Residue swaps in a minibinder against a Streptomyces molybdopterin-dependent oxidoreductase

The binder covers a patch made of one exposed strand edge and the loops beside it, on a molybdopterin-dependent oxidoreductase from Streptomyces (the sequence may be one domain of it). All structures and outcomes here are computed from predicted interfaces; none has been measured.

Target sequence: MSRPNTAPHPTPAAAPAPTRTPAPASVPAGSFTLRGDVARPATLTVADLRRDWEQHRVEVVFDCATAGPQHHTFSGPLLREVATAARPRFDPARRKERSRFLIAVDGGDGHHALLSWAEIDADFGDAPVLLATRMDDRDLDGDGPQLVVPSDRCGARYVSAVTGIWIGSARLAAPLPSGT
Starting binder, 93 residues: RWLSADALRFSAEQRDLDSPAGLAFSLSDPAGRELVDADPDAMNRQYVLERERRDGSTQATFRFRNPEIDRVVLDVRPEGGRLVARLLRARLR

On the target, the strand residues are His56, Arg57, Val58, Glu59 and Leu130. The loops add Glu54, Gln55, Leu78, Phe124, Gly125, Asp126, Pro128, Pro150, Ser151 and Arg153. The patch thus mixes acidic, basic and greasy spots. The starting binder lays its strand 5 along target residues 57 to 61, with backbone hydrogen bonds from Gln46, Val48 and Glu50. Binder Tyr47 and Leu49 pack on Val58 and Pro128, and binder Glu50 forms a salt bridge with target Arg57. Each design below is compared with the reference, the best design so far.

1. Design 1 combines two swaps, S26R in strand 3 and A42R in a loop. It is superior to the starting binder by the score and becomes the reference, carrying both arginines forward. Neither the old side chains nor the new ones touch the target steadily, so the contacts do not explain the gain, and the two swaps cannot be credited separately.

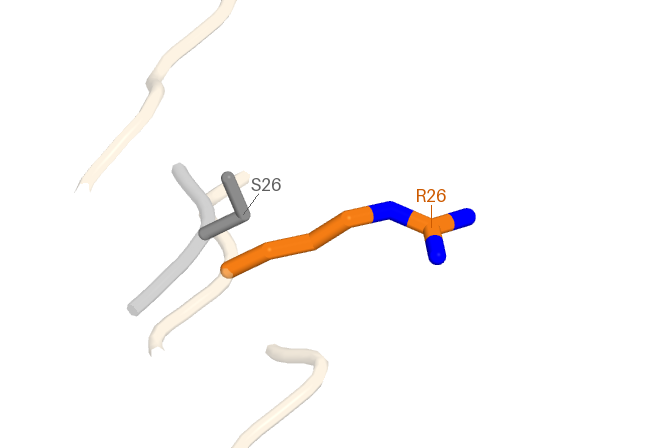
Close-up of S26R, with the old side chain in gray and the new one in orange; target residues would be blue, but none is close enough to be drawn. The close-ups each come from a single predicted structure, whose polar contacts are dashed; the text goes by what most predictions agree on, which may be fewer bonds.

2. Design 2 makes the swap Y47F in strand 5, removing one hydroxyl. It is expected to be a weaker binder, and the reference stands. Phe47 still packs on target Val58, Pro128 and Pro150, as Tyr47 does. The one listed loss is elsewhere, where binder Met43 no longer packs on target Val61. That is thin evidence for a cause.

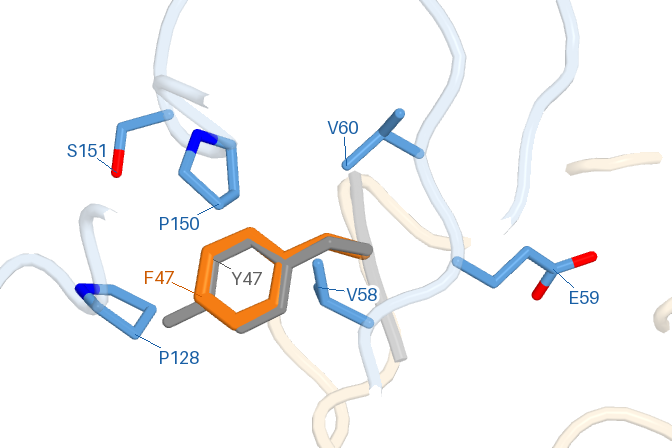
Close-up of Y47F, with target residues Val58, Glu59, Val60, Pro128, Pro150 and Ser151.

3. Design 3 places a proline in strand 1 with the swap S4P. It is much less likely to bind, by the model, and is not kept. Ser4 has no steady contact with the target, and the variant yields no trustworthy placement. Proline generally suits strands poorly, so the harm may come through the binder's own fold.

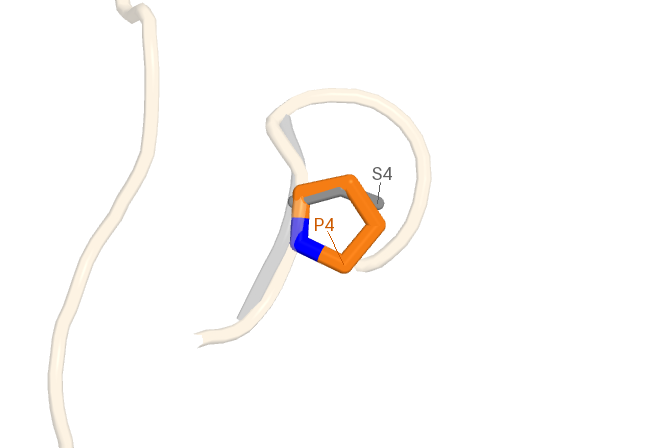
Close-up of S4P, with the variant laid onto the earlier design's pose and no target residue close enough to be drawn.

4. Design 4 makes the loop swap A21H. It is inferior by the score, and the reference keeps Ala21. The small alanine packs on target Glu59. His21 keeps that packing and adds a hydrogen bond to Glu59, yet the extra bond brings no predicted benefit. The larger side chain may cost more than it returns here.

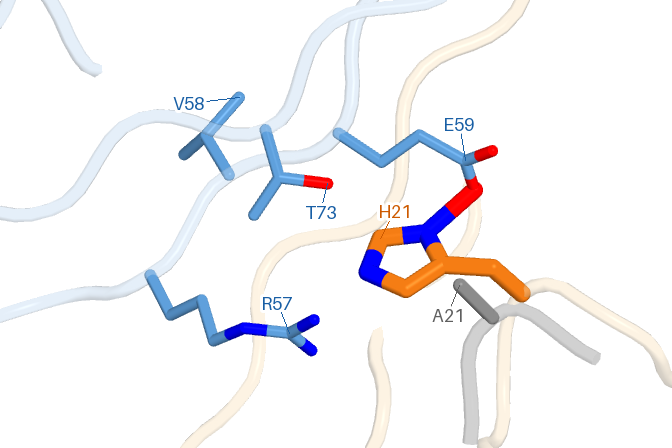
Close-up of A21H, with target residues Arg57, Val58, Glu59 and Thr73.

5. Design 5 changes the same loop position with the swap A21K. It is expected to hurt binding badly, and Ala21 stays. Lysine's positive charge could in principle attract target Glu59, but the model finds no reliable placement, so no such contact can be claimed. As with histidine, added size at this spot is a possible problem.

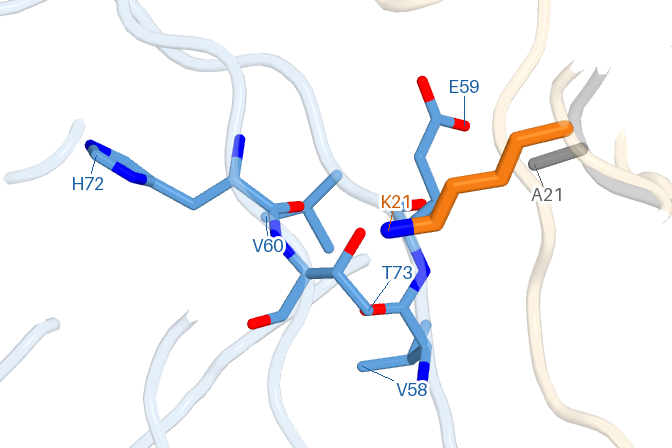
Close-up of A21K, with the variant laid onto the earlier design's pose beside target residues Val58, Glu59, Val60, His72 and Thr73.

6. Design 6 makes the swap L49S in strand 5. It is far inferior by the score, and the reference keeps Leu49. Leu49 packs on target Val58 and Pro128, two nonpolar residues. Serine is smaller and polar, so it probably cannot replace that greasy contact; the variant has no dependable predicted pose in which to check.

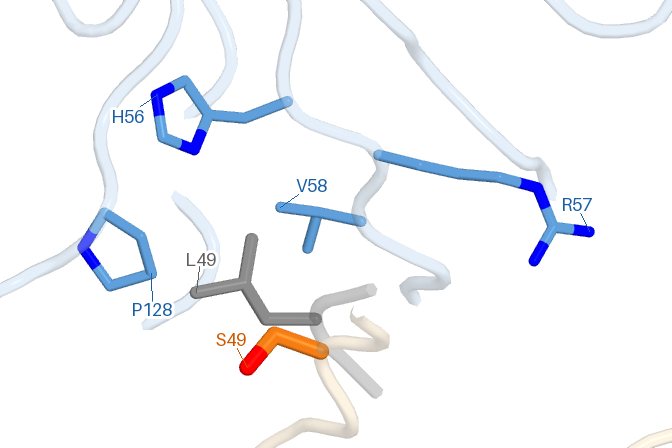
Close-up of L49S, with target residues His56, Arg57, Val58 and Pro128.

7. Design 7 makes the swap R63Y in strand 6. It is expected to be a much stronger binder and becomes the reference, now with Tyr63 alongside Arg26 and Arg42. Arg63 has no steady target contact, whereas Tyr63 packs on target Pro128, a plausible match of aromatic ring and nonpolar surface. Around it, binder Tyr47 gains packing on Ser151, Leu49 on His56 and Arg51 on Glu54. In exchange, the binder gives up Ala21 packing on Glu59, Met43 packing on Val61 and the salt bridge from Arg45 to Glu59.

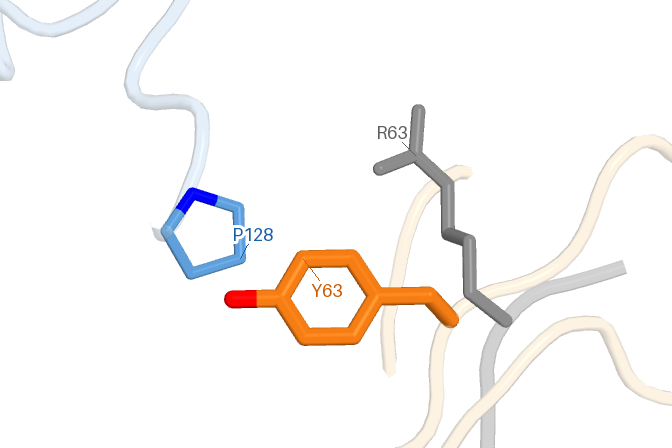
Close-up of R63Y, with target residue Pro128.

8. Design 8 makes the swap E50S in strand 5. It is much less likely to bind, by the model, so Glu50 stays. The backbone hydrogen bond to target Arg57 survives, but the salt bridge from Glu50 to Arg57 is gone, and this lost charge pairing is the likeliest reason. New hydrogen bonds from binder Ser19 and the backbone of Ala21 to Glu59 do not make up for it. Leu49 also leaves His56, and Arg71 loses its packing on Asp126 and its hydrogen bond to that residue's backbone.

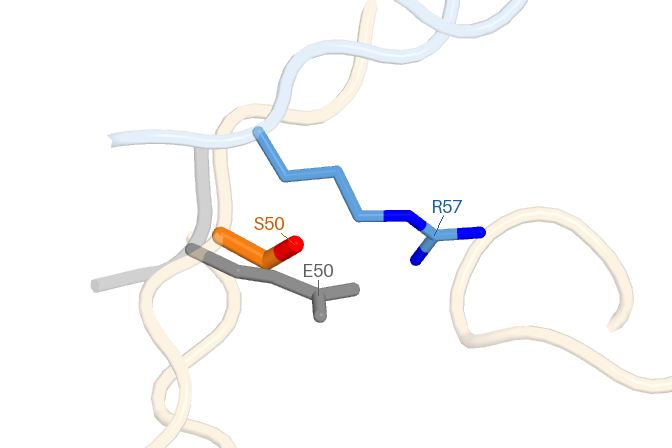
Close-up of E50S, with target residue Arg57.

9. Design 9 pairs E50M in strand 5 with R91Y in strand 8. It is inferior by the score, and neither swap is kept. Met50 keeps the backbone bond and packs on target Arg57 and Val58, but has no charge to offer Arg57. Arg91 holds the backbone of Phe124 and a salt bridge with Asp126; Tyr91 touches nothing steadily. The binder also shifts on the target, and Tyr63 and Leu49 leave Pro128. Charge is lost at both positions, and their shares cannot be separated.

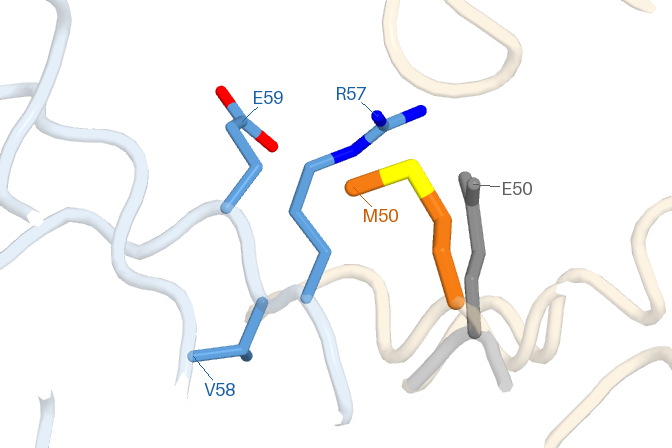
Close-up of E50M, with target residues Arg57, Val58 and Glu59.

10. Design 10 pairs E50T with R91I at the same two positions. It is expected to be a far weaker binder, and the reference is unchanged. Thr50 adds a hydrogen bond to the backbone of target Arg57 but not the salt bridge, while Ile91 loses every steady contact that Arg91 makes. The pose shifts again, taking Tyr63 off Pro128. Loss of charge pairing fits the result, though the two swaps remain entangled.

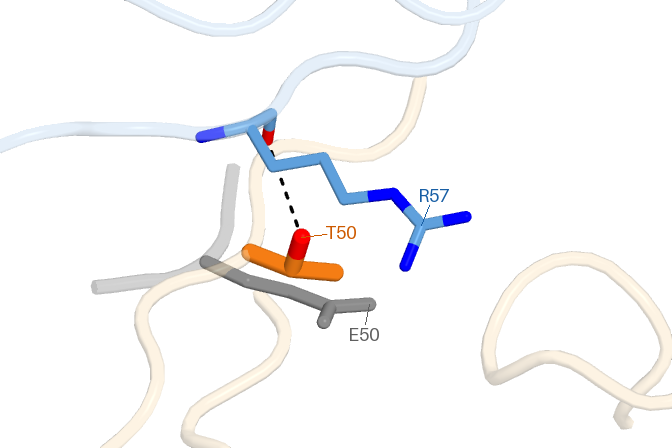
Close-up of E50T, with target residue Arg57.

11. Design 11 pairs E50K in strand 5 with Y63L in strand 6. Together they are expected to hurt binding severely, and both are dropped. Lys50 would set a positive charge against target Arg57, where Glu50 supplies a negative one, and Leu63 replaces the ring that packs on Pro128. The repulsion is a likely contributor, but no reliable pose emerges and the swaps are not tested apart.

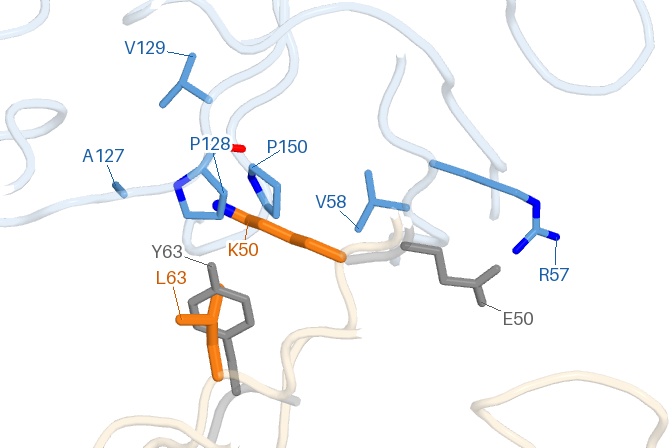
Close-up of E50K and Y63L, with the variant laid onto the earlier design's pose beside target residues Arg57, Val58, Ala127, Pro128, Val129 and Pro150.

12. Design 12 makes the swap E50V alone. It is far inferior by the score, and Glu50 stays. Val50 keeps the backbone bond and packs on target Arg57, but an uncharged side chain cannot form the salt bridge, which probably matters more. The binder shifts, and Leu49 and Tyr63 lose Pro128 while Arg51 leaves His56.

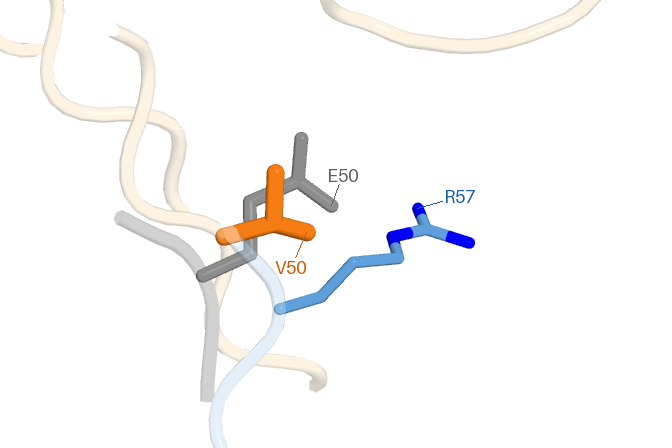
Close-up of E50V, with target residue Arg57.

13. Design 13 makes the loop swap R65K. It is much less likely to bind, by the model, and Arg65 is retained. Arg65 packs on target Arg153 despite the like charges. Lysine carries the same charge, so charge alone does not account for the drop; the different shape may matter, but there is no trustworthy pose to show how.

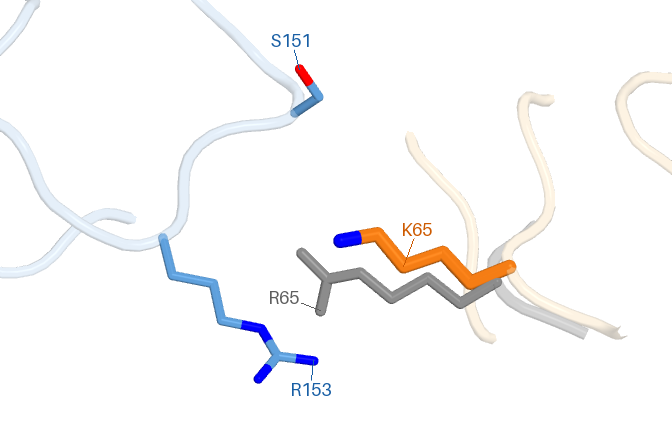
Close-up of R65K, with the variant laid onto the earlier design's pose beside target residues Ser151 and Arg153.

14. Design 14 makes the swap E52M in strand 5. It is expected to be a weaker binder, and the reference keeps Glu52. Glu52 has no steady target contact, and Met52 only grazes Gln55. Elsewhere, Tyr47 loses Ser151, and Arg71 loses its packing on Asp126 and its hydrogen bond to the backbone there. Why a swap at this position would disturb them is not clear from the contacts.

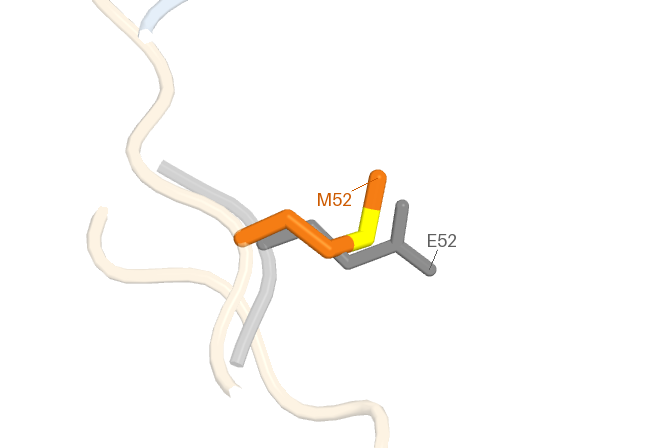
Close-up of E52M, with no target residue close enough to be drawn.

15. Design 15 makes the swap R71D in strand 7, reversing a charge. It is expected to hurt binding greatly, and Arg71 stays. Arg71 packs on target Asp126, forms a salt bridge with it and hydrogen-bonds to its backbone. Asp71 has no steady contact, and a negative side chain facing Asp126 would probably be repelled. The pose shifts, and Tyr63 again loses Pro128.

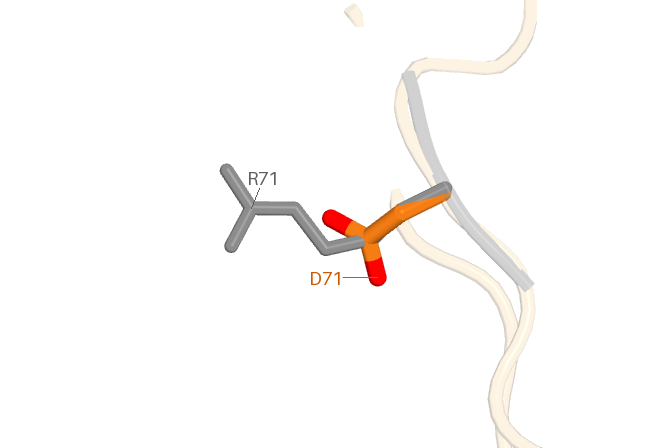
Close-up of R71D, with the old binder laid onto the new pose and no target residue close enough to be drawn.

16. Design 16 repeats the swap Y47F, now in the reference that contains Tyr63. It is superior by the score and becomes the reference, carrying Phe47 forward. Phe47 keeps target Val58, Pro128 and Pro150 but gives up Ser151, and Leu49 leaves Pro128. Fewer contacts do not explain a gain. The same swap is unfavorable in design 2, before R63Y, so its predicted effect depends on the surrounding binder.

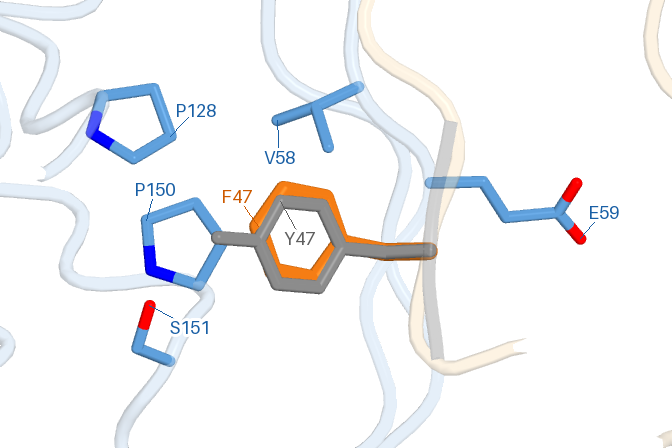
Close-up of Y47F, with target residues Val58, Glu59, Pro128, Pro150 and Ser151.

17. Design 17 makes the swap R51F in strand 5. It is inferior by the score, and Arg51 remains. Phe51 still packs on target Glu54 and His56, but the salt bridge from Arg51 to Glu54 disappears. Losing that charge pairing is the likely cost.

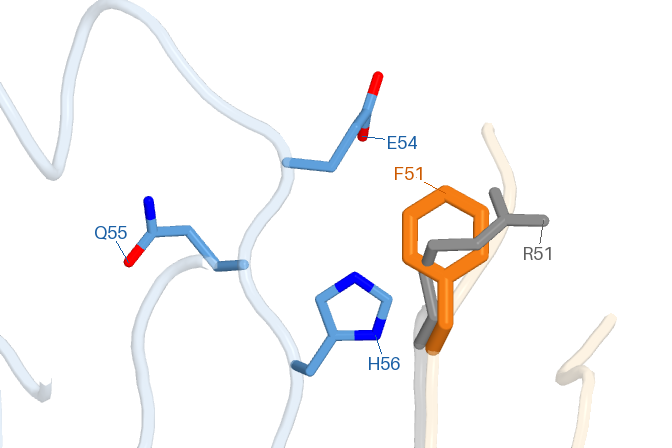
Close-up of R51F, with target residues Glu54, Gln55 and His56.

The best design overall is therefore design 16, which carries S26R, A42R, R63Y and Y47F. It is expected to be a much stronger binder than the starting one.

Final binder: RWLSADALRFSAEQRDLDSPAGLAFRLSDPAGRELVDADPDRMNRQFVLERERRDGSTQATFYFRNPEIDRVVLDVRPEGGRLVARLLRARLR

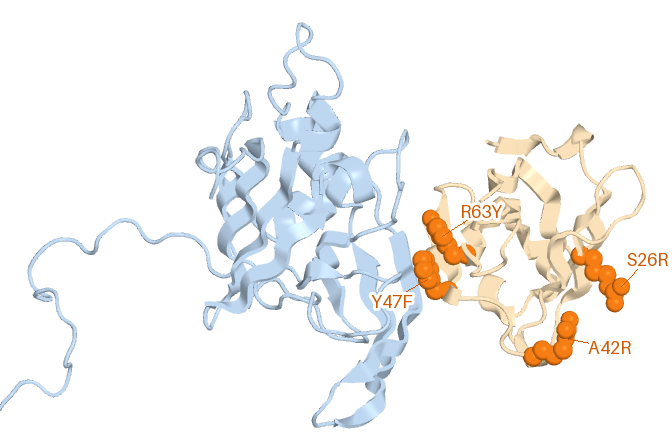
The whole final complex, with the target in pale blue, the binder in pale orange and the side chains that differ from the start as orange spheres.

What this target wants from a binder, as far as the predictions go, is a strand laid along residues 57 to 59 with matched charges around it. Position 50 favors glutamate, which pairs with target Arg57: serine and valine each fare far worse alone, and methionine, threonine and lysine also fail, though in company with other swaps. Arginine is favored at 51, facing Glu54, and at 71, facing Asp126. Arg91 also reaches Asp126, but its value is only suggested, since it is never changed alone. Arginine is preferred to lysine at 65, for reasons the contacts leave open.

The greasy spots call for nonpolar or aromatic side chains. Leucine suits position 49, and tyrosine at 63 brings the largest predicted gain, next to Pro128. At 47 an aromatic ring serves in either form, with phenylalanine favored only once Tyr63 is present. At 21, alanine is preferred to histidine or lysine, even though its own contact with Glu59 is absent from the final design.

The predictions advise against removing or reversing charges opposite Arg57, Glu54 and Asp126, putting a small polar residue at 49, or placing proline at 4. They also warn that positions without target contacts are not free: swaps at 4 and 52 are unfavorable, while the pair at 26 and 42 helps without a visible reason.